# A minibinder against a ribosomal protein acetyltransferase

The site considered here poses a problem of mixed chemistry. Exposed aromatic and aliphatic side chains lie among acidic and basic ones, so a binder has to cover oily surface without leaving nearby charges stripped of water and short of partners. The target is the [ribosomal protein bS18]-alanine N-acetyltransferase of a Clostridiaceae bacterium. All structures and outcomes below come from computation, so treat them as plausible predictions that no experiment has checked.

Target sequence: MQIVPMQKKHLKNVMAIEKESFGIDSWSLQFFQSELKSKLSHYICVIDKDNKIAGYAGCRMLFEDAEIVNICVAPPYRKLGIGKMMMRYFIDMWIDRKIQRAYLEVRVGNNVAINLYKKFGFETISTRKGYYKDGEDAYVMLLDINKL

Starting binder: MKKEIKELLKKFLRKQKYAFQKNGDDKKYEKIQKLLEKAIDAVENGKEEELEELLKEVEKILD

This is the structural model for those sequences.
């Protein structure tokens, strides 16, 4: 498994995984195209030895703050530590860039993701009611990098 | 740069994602992104008058 920058050539397969994983809450192709052009954003793919996408993730960084925009493990590659690998990559990058705080939103019912984030030191700090299009609430989680 | 301006820009960045997840408007998201990038450039170049106008425009779009 290898982490590479997300590029236009990956977007067809990224979009297939995105739609399978998130359905109506999927980010659009236009969204990913815009993010690849943004100076604030940093997007990665995890590829296997056959150049298949095992996962992808993106964050935004501004001043001393970061925000995870998307983090997704392709269904065939789940339970192989891909999500942990991507999160470790971001935390190492955030430390290197002097980021002090990282934020994310997660469905209140997504215990697998919440448990992963807690293992890295994220803590729930608030709840956003009706955050998702189907009406599910989101937890807002914060990582204080200075406490690592 | 003024601490207040930095905190406002960080707040707008987070609100941008929230507005997209709630409304799903990709064009609105992209417009805010461009305005935020211009506002950051204005801060870095000391263009405070331009900055105020850009921030008002972002806030108007974000509700």
């Amino acid at each position: 498994m290898q982490i590479v920058p997300m590029q236009k050539k990956h977007l067809k397969n990224v979009m297939a995984i995105e739609k399978e994983s998130f359905g109506i809450d999927s980010w659009s192709l236009q969204f990913f195209q815009s993010e690849l052009k943004s100076k604030l954003s940093h997007y990665i793919c995890v590829i296997d030895k056959d150049n298949k996408i095992a996962g992808y993730a993106g964050c935004r960084m501004l001043f001393e703050d970061a925000e995870i925009v998307n983090i997704c493990v392709a269904p065939p590659y789940r339970k192989l530590g891909i999500g942990k690998m991507m999160m470790r990559y971001f935390i190492d990058m955030w430390i290197d860039r002097k980021i002090q705080r990282a934020y994310l939103e997660v469905r209140v019912g997504n215990n697998v993701a919440i448990n992963l984030y807690k293992k890295f030191g994220f803590e729930t700090i608030s709840t956003r009611k009706g955050y998702y299009k189907d009406g599910e609430d989101a937890y807002v989680m914060l990582l204080d990098i200075n406490k690592l | 740069m003024k601490k207040e301006i930095k905190e406002l820009l960080k707040k707008f960045l987070r609100k941008q994602k929230y507005a997209f997840q709630k409304n799903g408007d990709d064009k609105k998201y992209e417009k805010i992104q461009k305005l935020l990038e211009k506002a950051i450039d204005a801060v870095e170049n000391g263009k405070e008058e331009e900055l105020e106008e850009l921030l008002k425009e972002v806030e108007k779009i974000l509700d």

The binder has 63 residues and meets the target mainly through two helices. Helix 1 runs from the target's Phe63 loop, past its Arg60 strand, toward its Trp27 and Tyr131. Helix 2 lies along the target's surface from Ser28 to Leu40. Each variant is built on, and compared with, the best design so far, called the working design. Changes always refer to binder positions.

## The contacts of helix 2

E30K+E37K is predicted to bind worse. In the starting design, binder Glu30 hydrogen-bonds to target Gln30, while binder Glu37 hydrogen-bonds to target Ser38 and rests against Leu40. The variant cannot be placed reliably on the target. Two charge reversals near the target's Lys39 could create repulsion, but their separate effects are unknown.

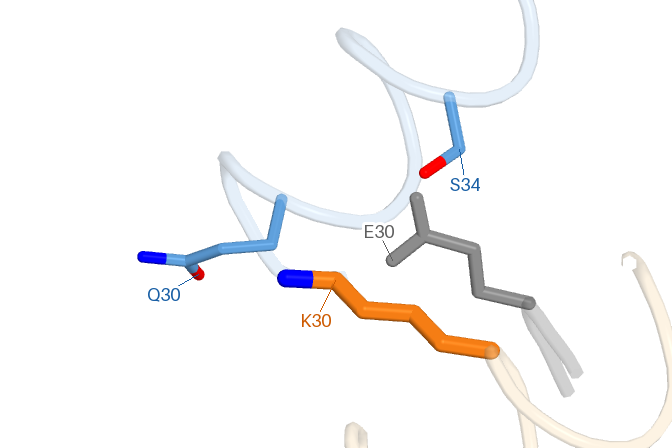
E30K near target Gln30 and Ser34, with the old side chain in gray, the new one in orange and the target's residues in blue. Here and below, any dashes link polar atoms that lie close in one sampled model; the text goes by what most predictions agree on, which may be fewer bonds.

With Q33F+E37W, computed binding goes down. Binder Gln33 normally hydrogen-bonds to target Ser38 and Arg60, which phenylalanine cannot do, and tryptophan replaces the carboxylate that also engages Ser38. No dependable binding arrangement emerges, perhaps because two large rings fit poorly against this partly polar patch.

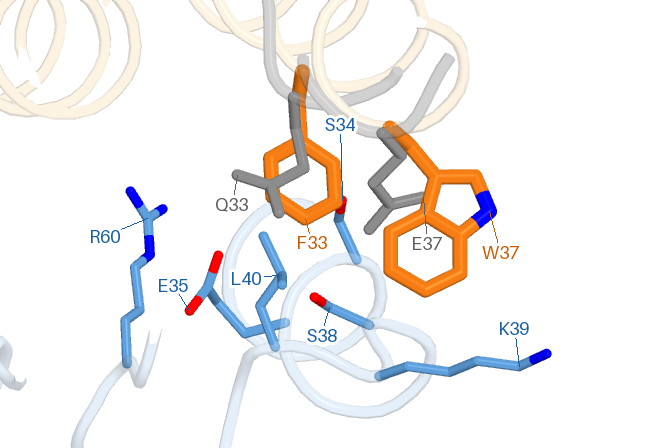
Q33F+E37W beside target Ser38, Lys39, Leu40 and Arg60.

## Helix 1 along the target's strand and acidic loop

E7K+L13E is predicted to be harmful. Binder Glu7 sits near target Glu64, so lysine looks like a way to relieve repulsion. Binder Leu13, however, lies against target Arg60 and Leu62, and glutamate brings a charge into that packed spot. This is a plausible cost, although the variant's placement is too uncertain to show it.

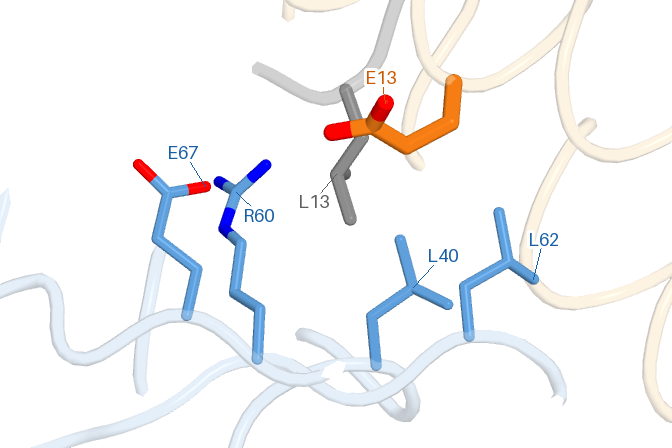
L13E among target Leu40, Arg60, Leu62 and Glu67.

K6R leaves computed binding about where it was. Like the original lysine, binder Arg6 lies against target Phe63, and it also forms a salt bridge with target Glu64. An exposed ion pair may earn little because water already serves both charges well. The starting sequence remains the working design.

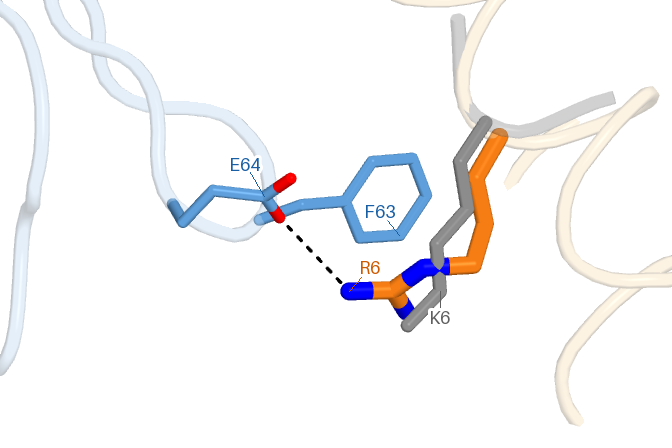
K6R next to target Phe63 and Glu64.

R14H is predicted to be harmless, with no clear benefit. Binder Arg14 pairs with target Asp65 and touches Tyr103. Histidine gives up the salt bridge but keeps the Tyr103 contact and hydrogen-bonds to target Glu67. The exchange appears roughly even, and it is not adopted.

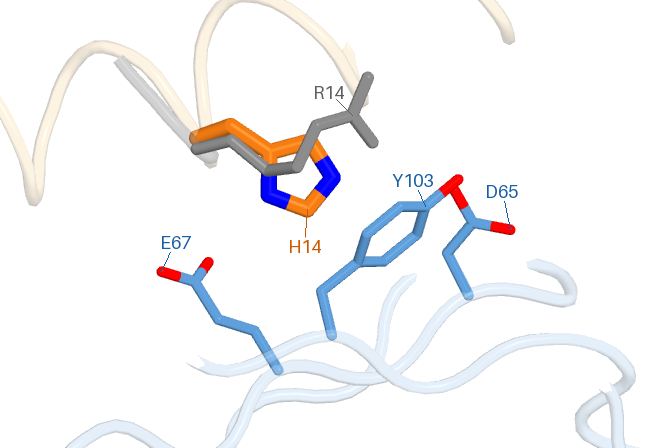
R14H with target Asp65, Glu67 and Tyr103.

Q16E is predicted to bind worse. Binder Gln16 hydrogen-bonds to target Arg60, and glutamate turns that into a salt bridge. Some contacts appear elsewhere, but the binder loses the backbone hydrogen bond from Leu13 to target Arg60, along with packing of Lys10 on target Leu62 and Lys17 on target Trp27. The new pair may disturb the seating of helix 1, a reason to judge any salt bridge together with its surroundings.

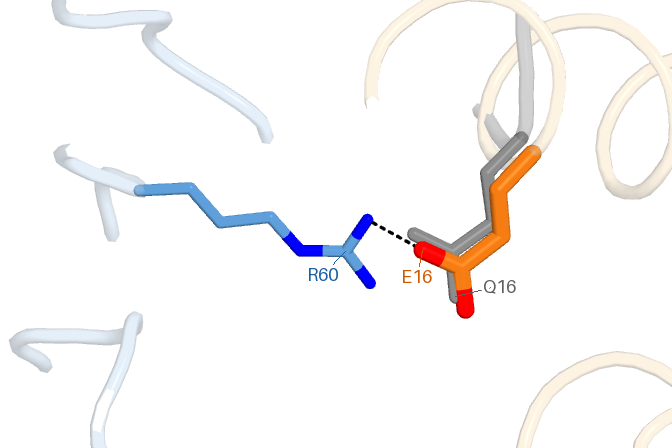
Q16E facing target Arg60.

E7N makes little difference to computed binding. Asparagine removes the like-charge encounter with target Glu64 and finds no lasting partner, while binder Tyr18 loses touch with target Arg128. The repulsion seems to be minor, so the working design keeps Glu7.

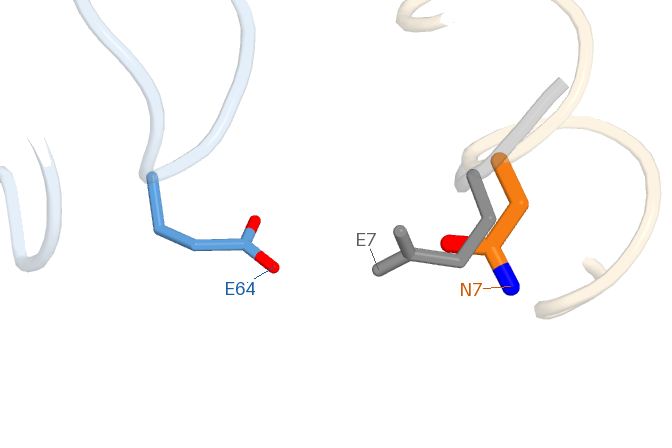
E7N near target Glu64.

## The target's aromatic side chains

K6R+Y29F is predicted to bind about as well as the working design. Binder Arg6 again pairs with target Glu64. On helix 2, Tyr29 touches target Trp27 and Phe31 and hydrogen-bonds to Arg60, whereas phenylalanine retains only the Phe31 contact. Binder Phe20 also reaches target Phe31, which may compensate. The tyrosine hydroxyl seems dispensable here, but neither change is kept.

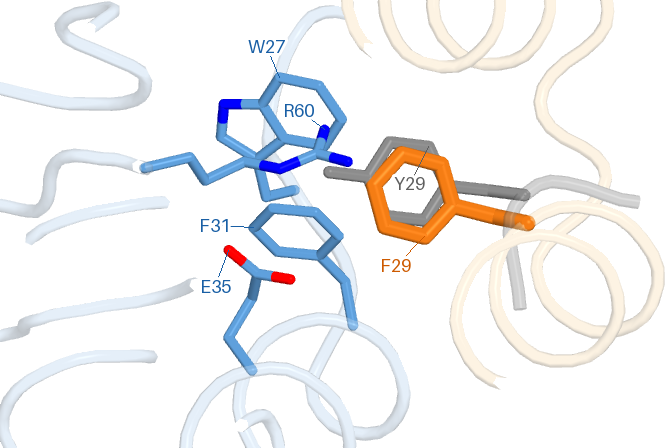
Y29F among target Trp27, Phe31, Glu35 and Arg60.

For K6W+Y18T, computed binding falls sharply. The binder's Lys6 normally rests on target Phe63, and its Tyr18 on target Arg128 and Tyr131. Threonine is much shorter than tyrosine and less suited to a helix, while tryptophan may crowd the Phe63 loop. The complex is too poorly defined to tell which matters.

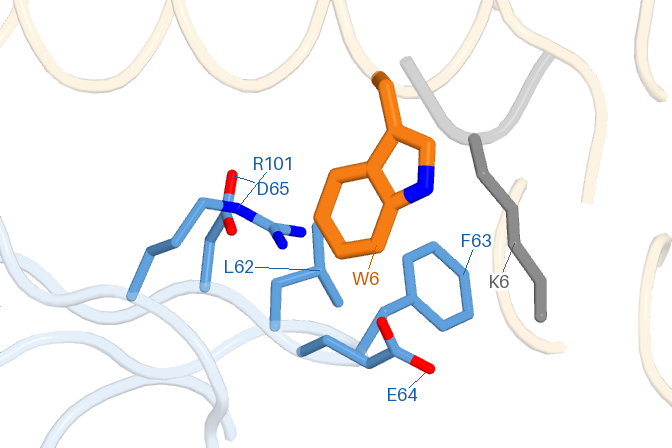
K6W beside the target segment from Leu62 to Asp65, and Arg101.

K6R+D26I is predicted to bind better. Binder Arg6 makes its familiar contacts with target Phe63 and Glu64. At position 26 on helix 2, aspartate's hydrogen bond to target Ser28 gives way to isoleucine packing on target Gln30 and Phe31. Binder Phe20 joins it on Phe31, although binder Lys17 and Glu30 lose some contacts. Since K6R alone has little effect, the likely source of the gain is the nonpolar cover that isoleucine gives this ring. Both changes enter the working design.

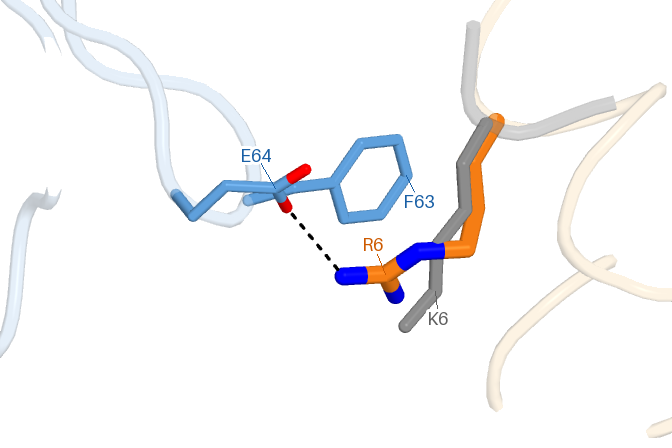
K6R against target Phe63 and Glu64.

## The Arg60 strand and its flanking loops

L13W is predicted to be helpful. Binder Leu13 touches target Arg60 and Leu62. Tryptophan keeps those contacts and the backbone hydrogen bond to Arg60, and extends across target Met61, Asp65, Ala66 and Glu67. The broad indole probably fills space that leucine leaves open, lying against backbone and the nonpolar parts of charged residues. This single change is carried forward.

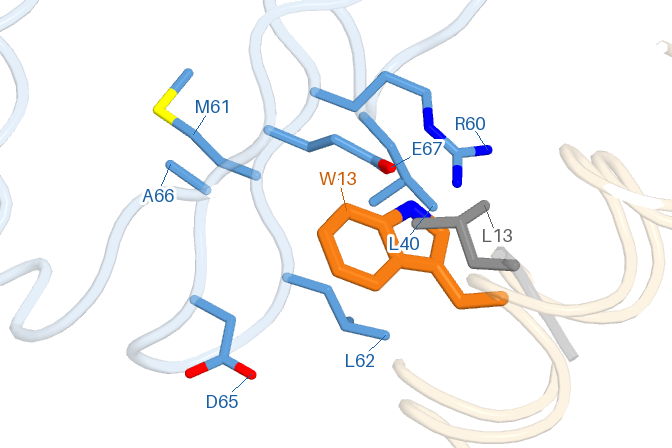
L13W with target Arg60, Met61, Leu62, Asp65, Ala66 and Glu67.

L9A+E37K is predicted to bind much worse. In the working design, binder Leu9 packs on target Phe63, while binder Glu37 hydrogen-bonds to the backbone of target Lys39 and touches Lys39 and Leu40. Alanine removes most of a hydrophobic side chain, and lysine brings positive charge toward another lysine. Either could explain why no convincing complex is found.

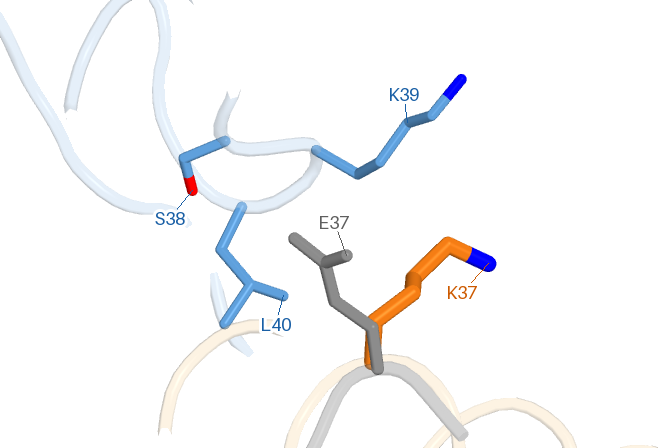
E37K near target Ser38, Lys39 and Leu40.

R6F+E37W sends computed binding steeply down. Binder Phe6 still touches target Phe63 but cannot pair with Glu64. Binder Trp37 still touches target Lys39 and Leu40 but loses the backbone hydrogen bond. Binder Trp13 also loses its backbone bond to target Arg60. Packing apparently fails to replace these polar interactions, though the blame cannot be divided between the changes.

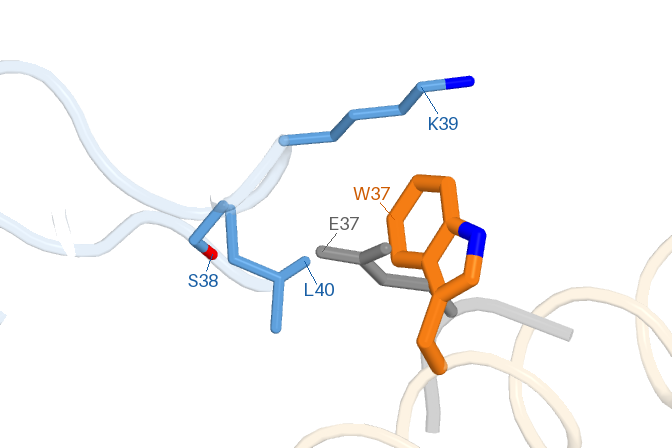
W37 from the E37W change, beside target Ser38, Lys39 and Leu40.

## The two ends of helix 1 and their neighbors

F20Y is predicted to be harmful. Binder Phe20 packs on target Phe31, whereas tyrosine moves to target Trp27 and hydrogen-bonds to the backbone of Ser28. Binder Tyr29 also loses its bond to target Arg60. The hydroxyl finds a partner, but in this arrangement it may do so at the expense of covering Phe31.

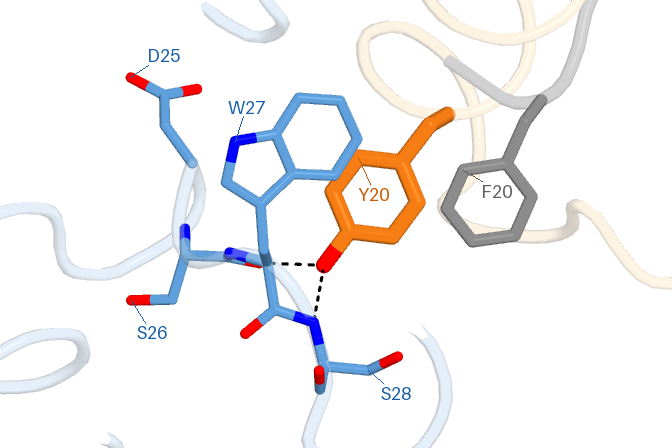
F20Y near target Trp27 and Ser28, with the old binder overlaid on the new pose.

With K10H+I26R, computed binding drops a long way. Binder Lys10 lies along target Leu62, Phe63 and Asp65 and forms salt bridges with Glu64 and Asp65. Histidine reaches only Asp65, and binder Arg14 loses its own bridge to that residue. Binder Arg26 retains contact with target Phe31 but loses Gln30, and puts a charge beside the ring. Both sites plausibly suffer.

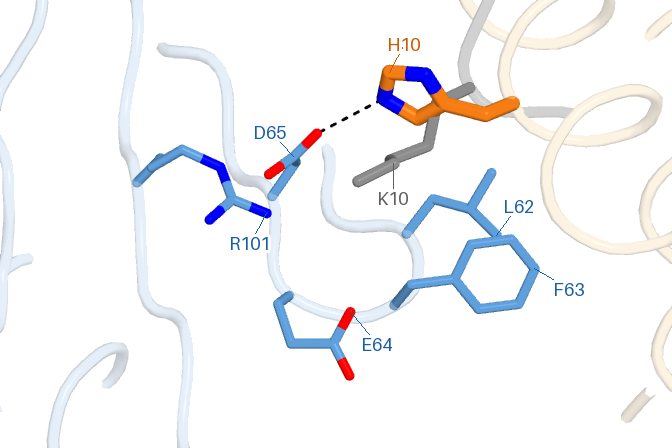
K10H with target Leu62, Phe63, Glu64, Asp65 and Arg101.

K10Y+I26Y is also predicted to bind far worse. Binder Tyr10 only grazes target Asp65, and binder Tyr26 hydrogen-bonds to target Gln30 but no longer covers Phe31. The whole binder shifts, its Arg6 leaving target Phe63 and pairing with Asp65. Lysine's long, flexible, charged side chain seems well matched to the acidic loop, but both replacements of it come with a change at position 26, so its share is uncertain.

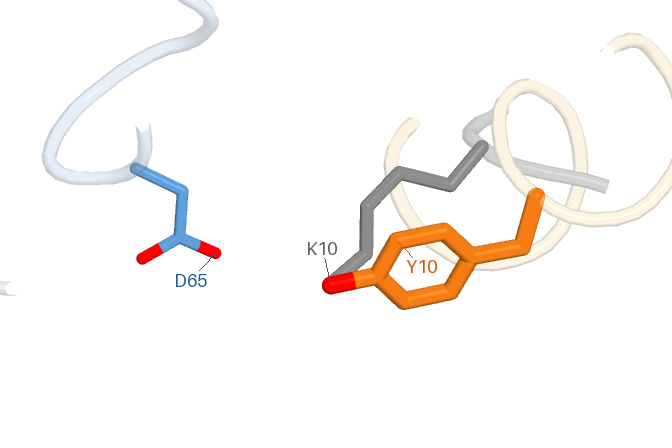
K10Y near target Asp65, with the old binder overlaid on the new pose.

F20Y+Q21H leaves computed binding essentially level. This time binder Tyr20 stays on target Phe31 while also touching Trp27 and hydrogen-bonding to Ser28. Binder Gln21 simply rests on target Tyr131, whereas histidine adds a hydrogen bond to that residue's backbone and a contact with Tyr132. Given the result for F20Y alone, histidine may be offsetting its cost. The working design is unchanged.

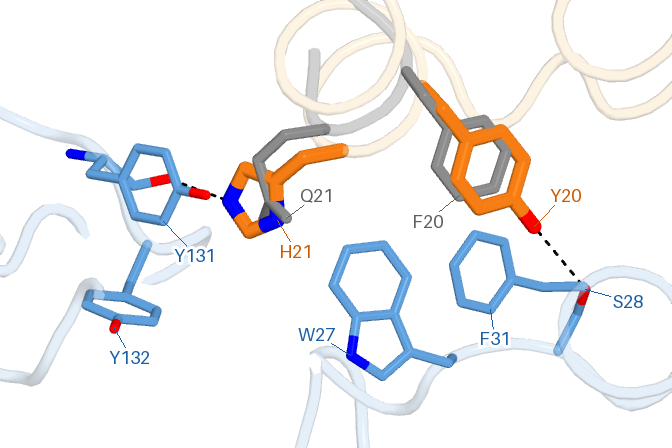
F20Y+Q21H with target Trp27, Ser28, Phe31, Tyr131 and Tyr132.

K17L+F20Y is predicted to be harmless but no improvement. Binder Lys17 forms salt bridges with target Glu67 and Glu105 and touches Val69. Leucine trades the bridges for packing on target Trp27, Phe31, Arg60, Glu67 and Val69, and binder Tyr20 again keeps hold of Phe31. Position 17 seems able to use either the charged or the nonpolar side of its surroundings. Neither change is retained.

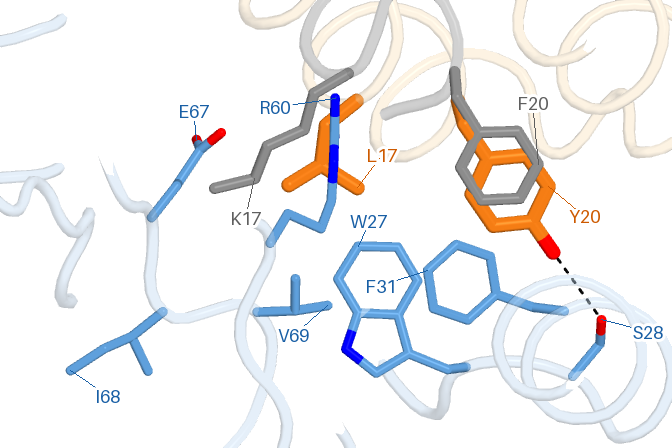
K17L+F20Y among target Trp27, Phe31, Arg60, Glu67 and Val69.

With Q21H+K22M, computed binding goes up. Binder His21 keeps glutamine's packing on target Tyr131 and adds the hydrogen bond to its backbone. Position 22 has no persistent target contact as either lysine or methionine. The gain comes despite the loss of binder Lys17's bridge to target Glu67 and binder Tyr29's bond to target Arg60. Histidine offers the visible explanation, but it is never tested alone, and methionine could act through the helix itself. Both changes join the working design.

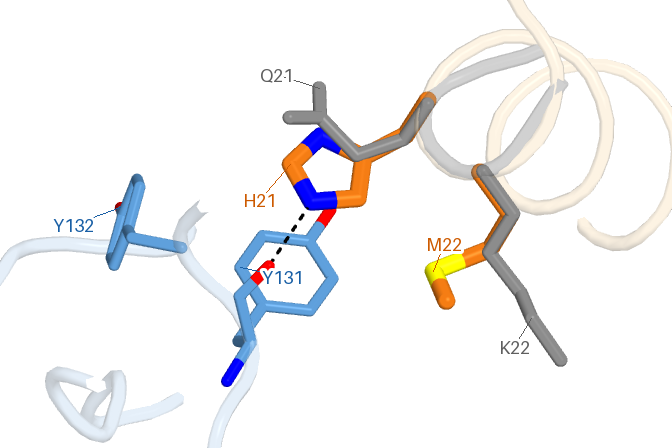
Q21H+K22M near target Tyr131 and Tyr132.

## What the target wants from a binder

The best design overall carries K6R+L13W+Q21H+K22M+D26I. It is predicted to bind far better than the starting design, and its modelled interface is well defined.

Final binder: MKKEIRELLKKFWRKQKYAFHMNGDIKKYEKIQKLLEKAIDAVENGKEEELEELLKEVEKILD

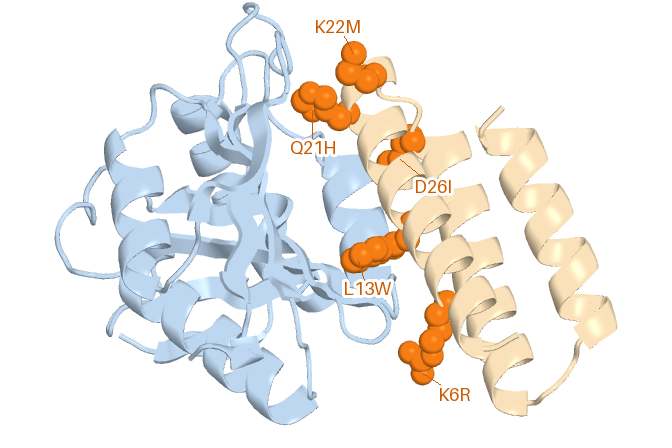
The whole final complex, with the target in pale blue, the binder in pale orange and the side chains that differ from the start as orange spheres.

The predictions favor a large aromatic side chain at binder position 13, spread over the target from Arg60 to Glu67, and nonpolar side chains at binder positions 20 and 26, covering target Phe31. At the target's Phe63 loop, they favor keeping binder Leu9 for packing, Lys10 for the neighboring acids, and lysine or arginine at position 6. Histidine at position 21, tested successfully alongside Met22, suits target Tyr131.

The predictions also favor neutral binder Gln16 opposite target Arg60, and retaining binder Tyr18, Glu30, Gln33 and Glu37, although the evidence for those four comes only from paired changes. Binder positions 7, 14, 17 and 29 appear more tolerant.

The changes to avoid on this evidence are glutamate at binder position 16 and tyrosine on its own at 20. Paired changes also warn against glutamate at 13, aromatic rings at 6, 10 or 33, and lysine or tryptophan at 37. An added salt bridge or hydrogen bond is no guarantee of better predicted binding here, especially when it displaces existing packing.